Substitutions in a minibinder against a Clostridium LTD domain-containing protein

The target is an LTD domain-containing protein from Clostridium, possibly a single domain of it: MSTNVKIAFINNNIKERNGELHLNDEWIRIENVSNRRINMFGWELWHWKPSKQYSLIYRFPKRIDNLFWTLDPGEIIILFTGYGSNKFIEETSDHKSEFHFYCGKNSFIWNNAGDIACLFDTESMTSTLAVP

The starting minibinder is: DEEDEDEEEEEELGENGEDLEPRIEKIISQLEDLLDKLKKGQKPDARRLRRVLRKAAIVVQSDSEVAKKYQPELLNLAADIFYLLKEKAEKKQQ

The two are predicted to dock like this:
């Protein structure tokens, strides 16, 4: 039994641009680190601040632009905090194929060190990562 | 797409006008049962686990004076569950 999809990185070192903070500069990278194609429909990402609060942040959809999607080996997900349209960005010489999903929040999620991002597949919690 | 929905509908606290306190006490009992299963090394039904945690999260985030009385207990139960789940997830990664 091995972990096949993991939370790989939390990007939360947000800098002002033109005097403004941008919600989509905050994001989480999730990676398929297995050699198998993974269907993530119904998988969930949760935020947990021990002894204080926890909540469901994002539930992965069945389709992107009306097409079924899967996370193939080595592909990544970027889950942005703010608003946007889900999309697939094909591999280039510079990066592997990646999916963009959007939490649709009006405030930053991952700005408190020690909070925990928790990824659930359909059977159990399968990956965690502490906010730096 | 939006046509694909969860297999189970979420229940929301307070929507039907029922007394909030019995509903919160039911959530506590459900969390205690799930925690007991996890402590015994059993694997509770994952969809039920997440549903009960979501219901408890709503109470934890509520400004209701009734809800506030139960928030410390709910948070302790949820924390115990999250710690056990995290421990299991970390062992699988090793």
């Amino acid at each position: 039994m091995s972990t096949n999809v993991k939370i790989a990185f939390i990007n939360n070192n947000i800098k002002e641009r033109n005097g403004e903070l941008h919600l989509n500069d905050e994001w989480i990278r999730i990676e398929n680190v297995s050699n198998r194609r993974i269907n993530m429909f119904g998988w969930e990402l949760w935020h947990w601040k021990p002894s204080k609060q926890y909540s469901l942040i994002y539930r992965f959809p069945k389709r992107i632009d009306n097409l079924f999607w899967t996370l193939d080996p080595g592909e990544i997900i970027i889950l942005f905090t703010g608003y946007g349209s889900n999309k697939f960005i094909e591999e280039t010489s510079d990066h592997k194929s990646e999916f963009h999903f959007y939490c649709g929040k009006n405030s930053f999620i991952w700005n408190n060190a020690g909070d925990i991002a928790c990824l659930f597949d359909t059977e159990s919690m399968t990956s965690t990562l502490a906010v730096p | 797409d939006e046509e694909d929905e969860d297999e189970e509908e979420e229940e929301e606290l307070g929507e039907n006008g029922e007394d909030l306190e019995p509903r919160i006490e039911k959530i506590i009992s459900q969390l205690e049962d799930l925690l007991d299963k996890l402590k015994k090394g059993q694997k509770p039904d994952a969809r039920r686990l997440r549903r009960v945690l979501r219901k408890a999260a709503i109470v934890v985030q509520s400004d209701s004076e009734v809800a506030k009385k139960y928030q410390p207990e709910l948070l302790n139960l949820a924390a115990d569950i999250f710690y056990l789940l995290k421990e299991k997830a970390e062992k699988k990664q090793q």

Every structure and outcome here reflects how a computer model sees the interface, and none comes from an experiment.

What happens in trial 1, when the starting binder takes D to M at position 1 and D to G at position 6?

Prediction: The variant performs about as well in silico, and the starting design remains the current lead. Position 1, in a loop, makes no lasting contact as either residue. Binder D6, in helix 1, forms a salt bridge with target R59 that glycine cannot make, so this charge pair appears dispensable.

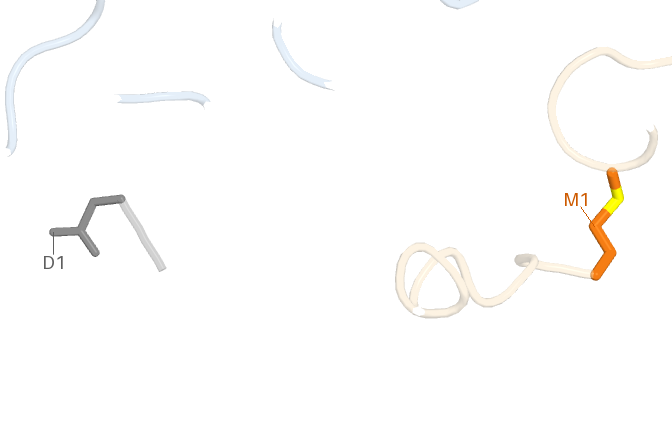
D to M at position 1, with the old binder overlaid on the new pose and no target residue near enough to draw; close-ups show old side chains in gray, new ones in orange and target residues in blue. Only one of the repeated predictions is pictured each time, with dashes for its possible hydrogen bonds; the description keeps to bonds found in a majority of the models.

How does trial 2 fare, with A to R at position 56 and K to E at position 86?

Prediction: It is a far poorer predicted binder and is set aside. In the current lead, A56 on helix 3 grazes target Y54, while K86 on helix 4 lies against target I116 and T128. The variant has no reliable placement on the target. Arginine's bulk or the charge reversal at 86 could be responsible.

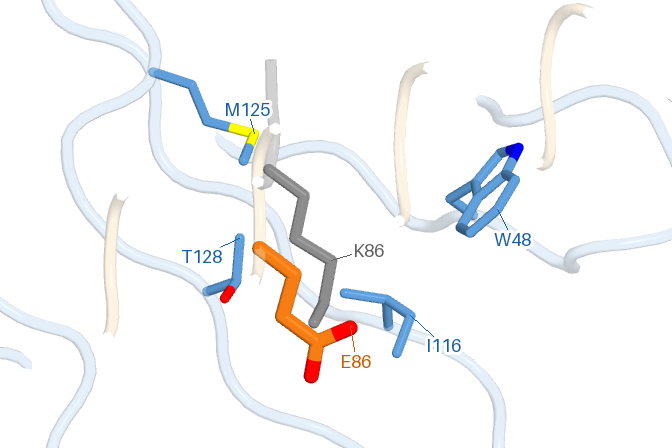
K to E at position 86, with target W48, I116, M125 and T128.

What does L to F at position 85 do in trial 3?

Prediction: This substitution underperforms by a wide margin in silico and is dropped. Binder L85, on helix 4, nestles against target F120 and M125, and with phenylalanine the model cannot settle on a complex. Both residues are hydrophobic, so shape is the likely problem: a rigid ring may not fit where leucine does.

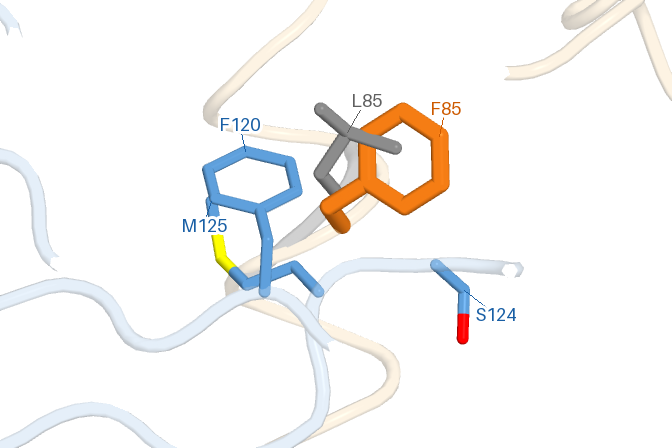
L to F at position 85, overlaid on the earlier design's pose, with target F120, S124 and M125.

Trial 4 pairs D to E at position 4 with K to D at position 86. What follows?

Prediction: Predicted binding falls sharply, and the current lead stands. Binder D4, on helix 1, only brushes target F41 and K62, and the variant's docking is too uncertain to read new contacts. Suspicion falls on 86, since both trials placing an acid there fare badly, though neither isolates it. Lysine's long hydrocarbon stem may suit target I116 better than a carboxylate does.

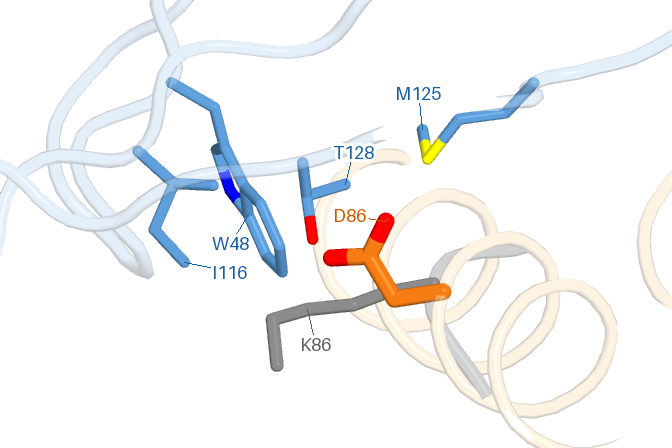
K to D at position 86, overlaid on the earlier design's pose, with target W48, I116, M125 and T128.

What comes of D to K at position 4 and K to N at position 43 in trial 5?

Prediction: The variant is level with the current lead in silico and is not kept. Binder position 4 loses its faint contact with the target, and the loop residue at 43 gives up its salt bridge to target E123. Neither seems essential. This tolerance at 4 also points toward position 86 as the trouble in trial 4.

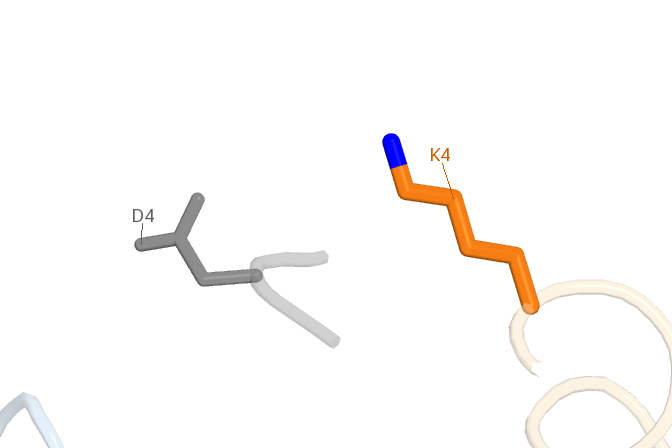
D to K at position 4, with the old binder overlaid on the new pose and no target residue within drawing range.

How does the design respond to F to A at position 82 in trial 6?

Prediction: It becomes a much poorer predicted binder, so phenylalanine stays. From helix 4, binder F82 reaches into a hydrophobic patch formed by target W48, Y54, C118, F120 and M125. Alanine yields no dependable complex, probably because its methyl group leaves that space unfilled.

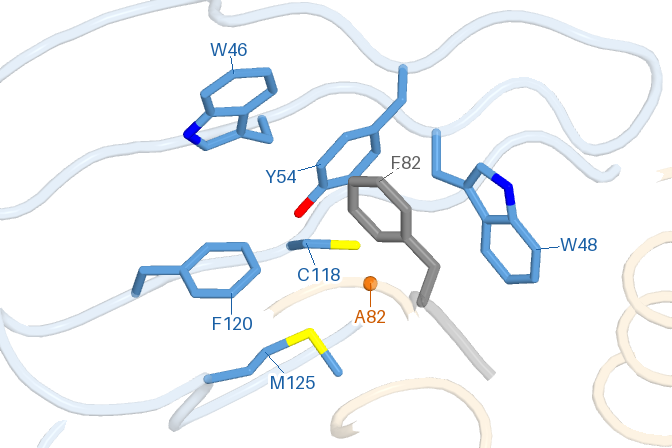
F to A at position 82, with target W46, W48, Y54, C118, F120 and M125.

What is the effect of trial 7, A to V at position 57 with K to R at position 92?

Prediction: The pair heavily underperforms in silico and is discarded. Binder A57, on helix 3, rests against target Y54 and shares a backbone hydrogen bond with it, while K92 on helix 4 touches target M1. The variant cannot be placed with confidence. Branched valine may crowd the close approach to Y54, although the arginine could also contribute.

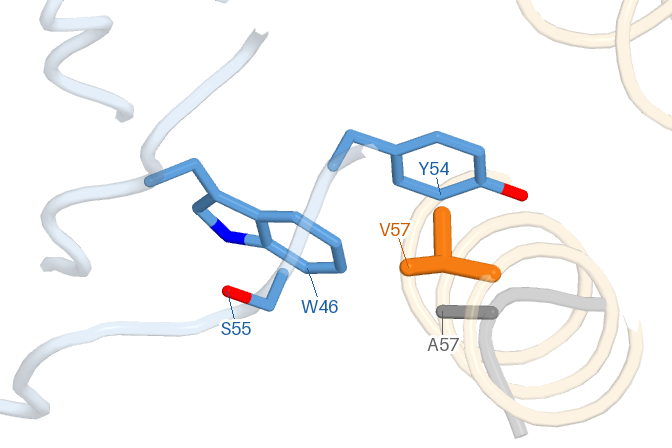
A to V at position 57, overlaid on the earlier design's pose, with target W46, Y54 and S55.

Where does L to E at position 53 take the design in trial 8?

Prediction: The result is a far poorer predicted binder, and leucine is retained. Binder L53, on helix 3, lies against target W46 and Y54, with a backbone hydrogen bond to the latter. With glutamate, no convincing arrangement emerges. Burying a charge against these aromatic rings would plausibly cost hydration with little in return.

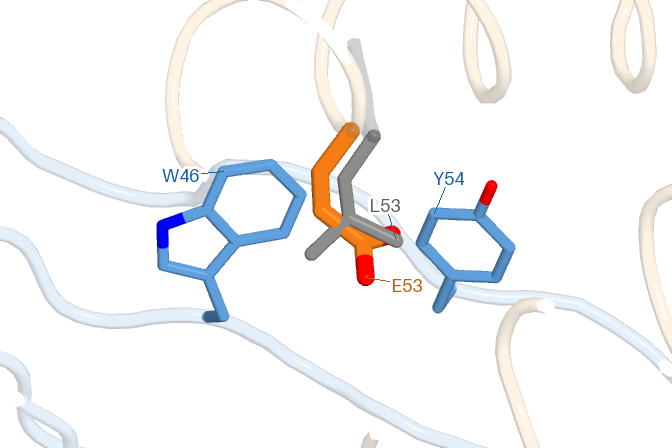
L to E at position 53, overlaid on the earlier design's pose, with target W46 and Y54.

Trial 9 combines A to D at position 46 and A to I at position 56. How does it compare?

Prediction: It falls far below the current lead in silico, and neither substitution is kept. Binder A46, on helix 3, touches target E123, so aspartate could bring like charges together. Isoleucine at 56 adds bulk near target Y54, as arginine did earlier. The modelled complex is unreliable, and either explanation remains possible.

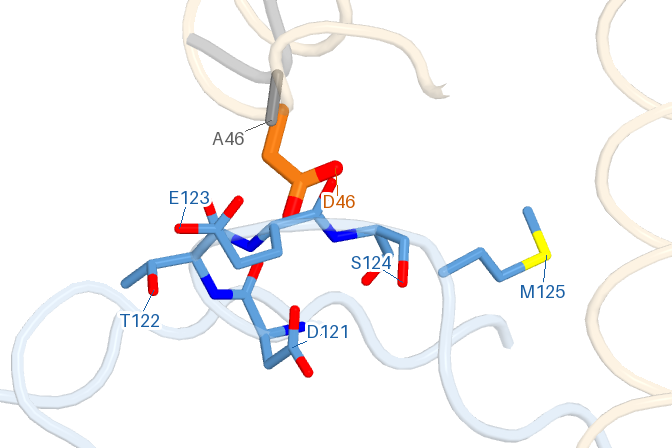
A to D at position 46, overlaid on the earlier design's pose, with target D121, T122, E123, S124 and M125.

What about A to I at position 46, in trial 10?

Prediction: This is a far better predicted binder and becomes the current lead. Where alanine meets only target E123, isoleucine spreads across F120, T122, E123 and S124, though binder F82 loses touch with F120. The substitution stands alone, so it earns the credit. A larger nonpolar side chain seems to fill space along this target loop without adding charge beside its acidic residues.

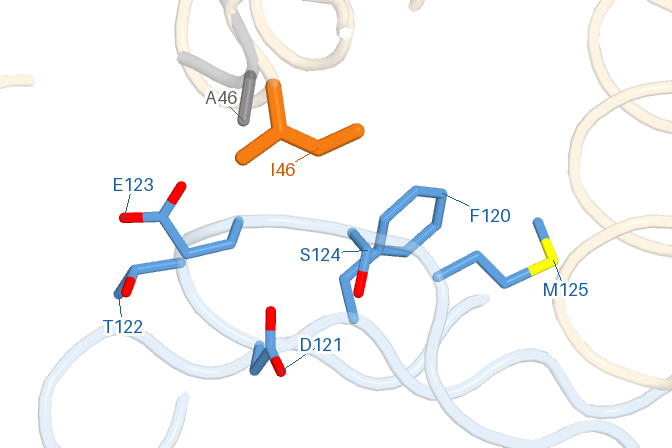
A to I at position 46, with target F120, D121, T122, E123, S124 and M125.

What do E to L at position 5 and Y to W at position 83 bring in trial 11?

Prediction: Predicted binding is essentially unchanged, and the current lead stays. Binder position 5, on helix 1, has no persistent target contact either way. On helix 4, tryptophan keeps tyrosine's contact with target W48 and also reaches P50. There appears to be room for a larger ring, but no evident benefit.

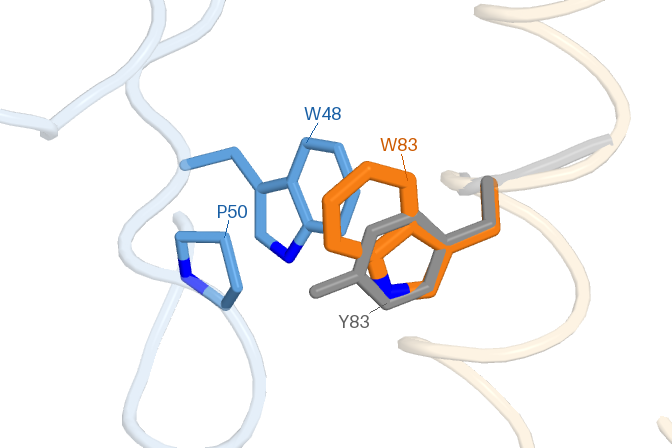
Y to W at position 83, with target W48 and P50.

How does trial 12 turn out, with I to A at position 46 and R to Y at position 47?

Prediction: It underperforms greatly in silico, so I46 is kept. Alanine retreats to touching only target E123, and tyrosine loses the light contact that binder R47, also on helix 3, makes with target T122. Binder R50 also parts from target W46, and binder Q93 loses a hydrogen bond to target S127. Undoing trial 10 probably explains much of the drop, though tyrosine may share the blame.

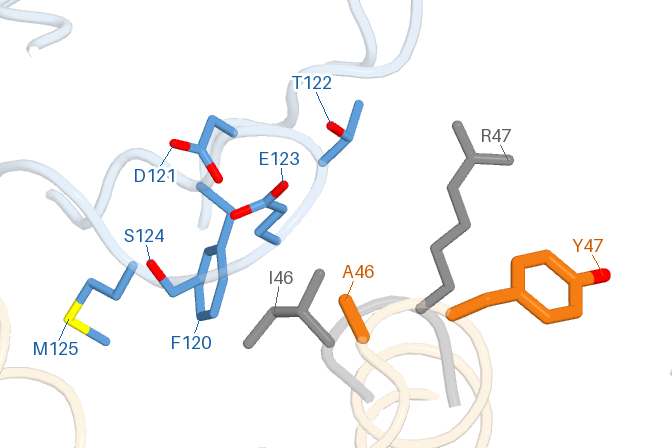
I to A at position 46 and R to Y at position 47, with the target stretch from F120 to M125.

What results from F to W at position 82 and Q to R at position 93 in trial 13?

Prediction: The variant is a much poorer predicted binder and goes no further. Tryptophan keeps phenylalanine's neighbors and adds target F120, but the backbone hydrogen bond between binder A57 and target Y54 disappears. On helix 4, arginine trades Q93's hydrogen bond to target S127 for glancing contact with T126 and S127. The larger ring may nudge the binder out of position, though the two effects cannot be separated.

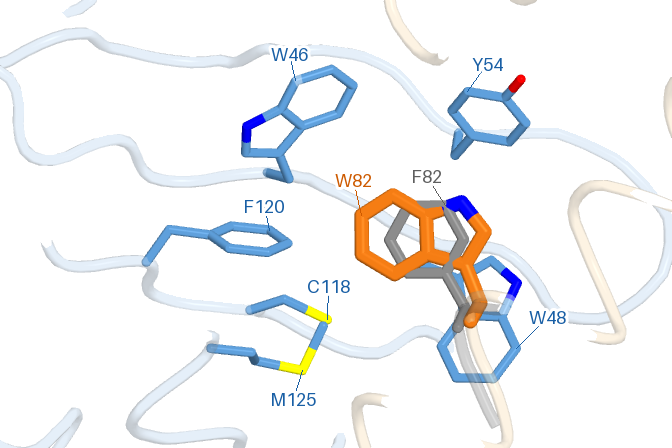
F to W at position 82, with target W46, W48, Y54, C118, F120 and M125.

Trial 14 makes A to G at position 56 and A to S at position 57. What is the outcome?

Prediction: It outperforms the current lead in silico and replaces it. Local contacts hardly change: G56 still skims target Y54, and S57 keeps both the packing and the backbone hydrogen bond. Elsewhere, binder L75 gains target S51 and binder F82 regains target F120, while the binder's R50 loses target W46 and its Q93 loses the bond to target S127. These contacts do not clearly explain the gain. Small side chains may let helix 3 settle more comfortably, which would fit the earlier results with bulkier ones.

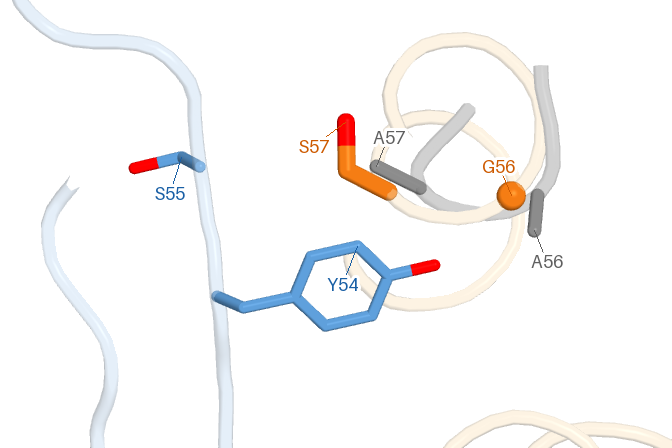
A to S at position 57 and A to G at position 56, with target Y54 and S55.

What does E to P at position 10 do in trial 15?

Prediction: It makes no appreciable difference in silico and is not adopted. Neither residue at this helix 1 position holds a contact with the target. Proline tends to disrupt helices, so the result suggests that the modelled interface depends little on this segment.

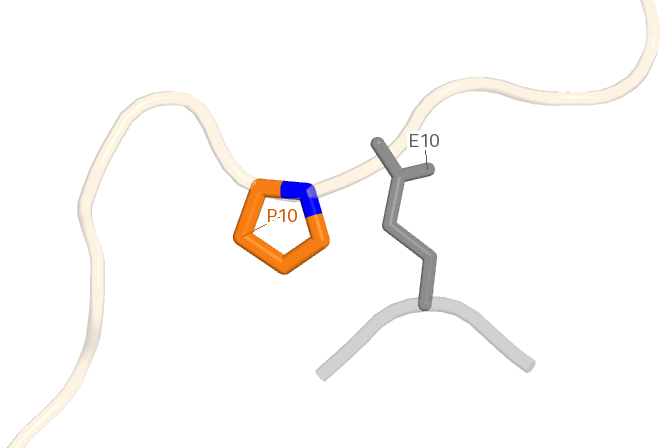
E to P at position 10, with the old binder overlaid on the new pose and no target residue close enough to show.

How does trial 16 fare, with R to I at position 47 and A to D at position 79?

Prediction: This is a better predicted binder, and it takes over as the current lead. Isoleucine sits against target T122, which arginine only grazes. On helix 4, A79 scarcely reaches target W48, whereas aspartate hydrogen bonds to W48 and to the backbone of target S51 while resting against P50. The carboxylate seems well supplied with polar partners here, but either substitution could account for the gain.

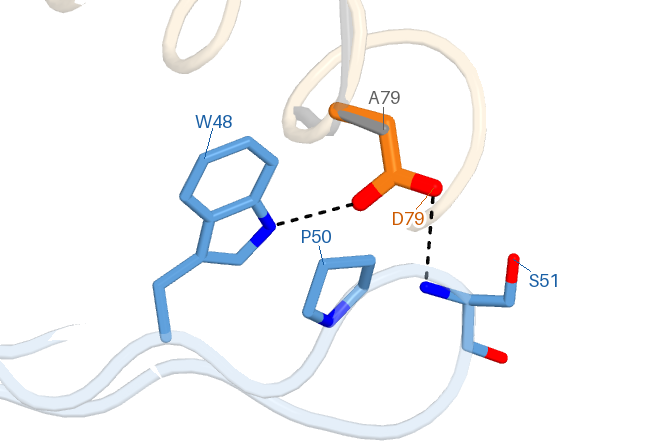
A to D at position 79, with target W48, P50 and S51.

The design from trial 16 is the best overall, a far better predicted binder than the start, with a confidently modelled interface. It carries I46, I47, G56, S57 and D79, and its sequence is: DEEDEDEEEEEELGENGEDLEPRIEKIISQLEDLLDKLKKGQKPDIIRLRRVLRKGSIVVQSDSEVAKKYQPELLNLADDIFYLLKEKAEKKQQ

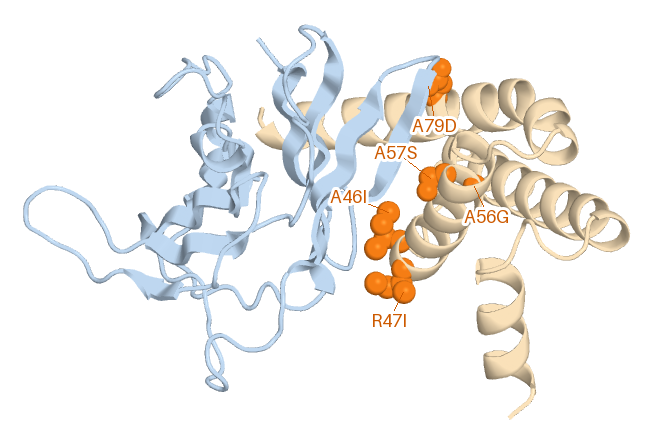
The whole final complex, with the target in pale blue, the binder in pale orange and side chains that differ from the start as orange spheres.

What does this target want from a binder?

The predictions favor well-fitted hydrophobic side chains on binder helices 3 and 4: L53 against target W46 and Y54, F82 in the patch around target W48, Y54 and M125, and L85 against target F120 and M125. Isoleucine at 46, along the target's T122 to S124 loop, is the clearest single gain. Binder R50, salt-bridged to target E44, and L75 and A78, against target Y54, also carry the interface, though no trial varies them.

On evidence from paired substitutions, the predictions also favor small residues at binder positions 56 and 57, isoleucine at 47, a hydrogen-bonding aspartate at 79 and lysine at 86. They argue against glutamate at 53, alanine at 82 and phenylalanine at 85, and less certainly against acids at 46 or 86, bulk at 56 or 57 and tryptophan at 82. The binder's N-terminal positions and its peripheral salt bridges from 6 and 43 appear to matter little.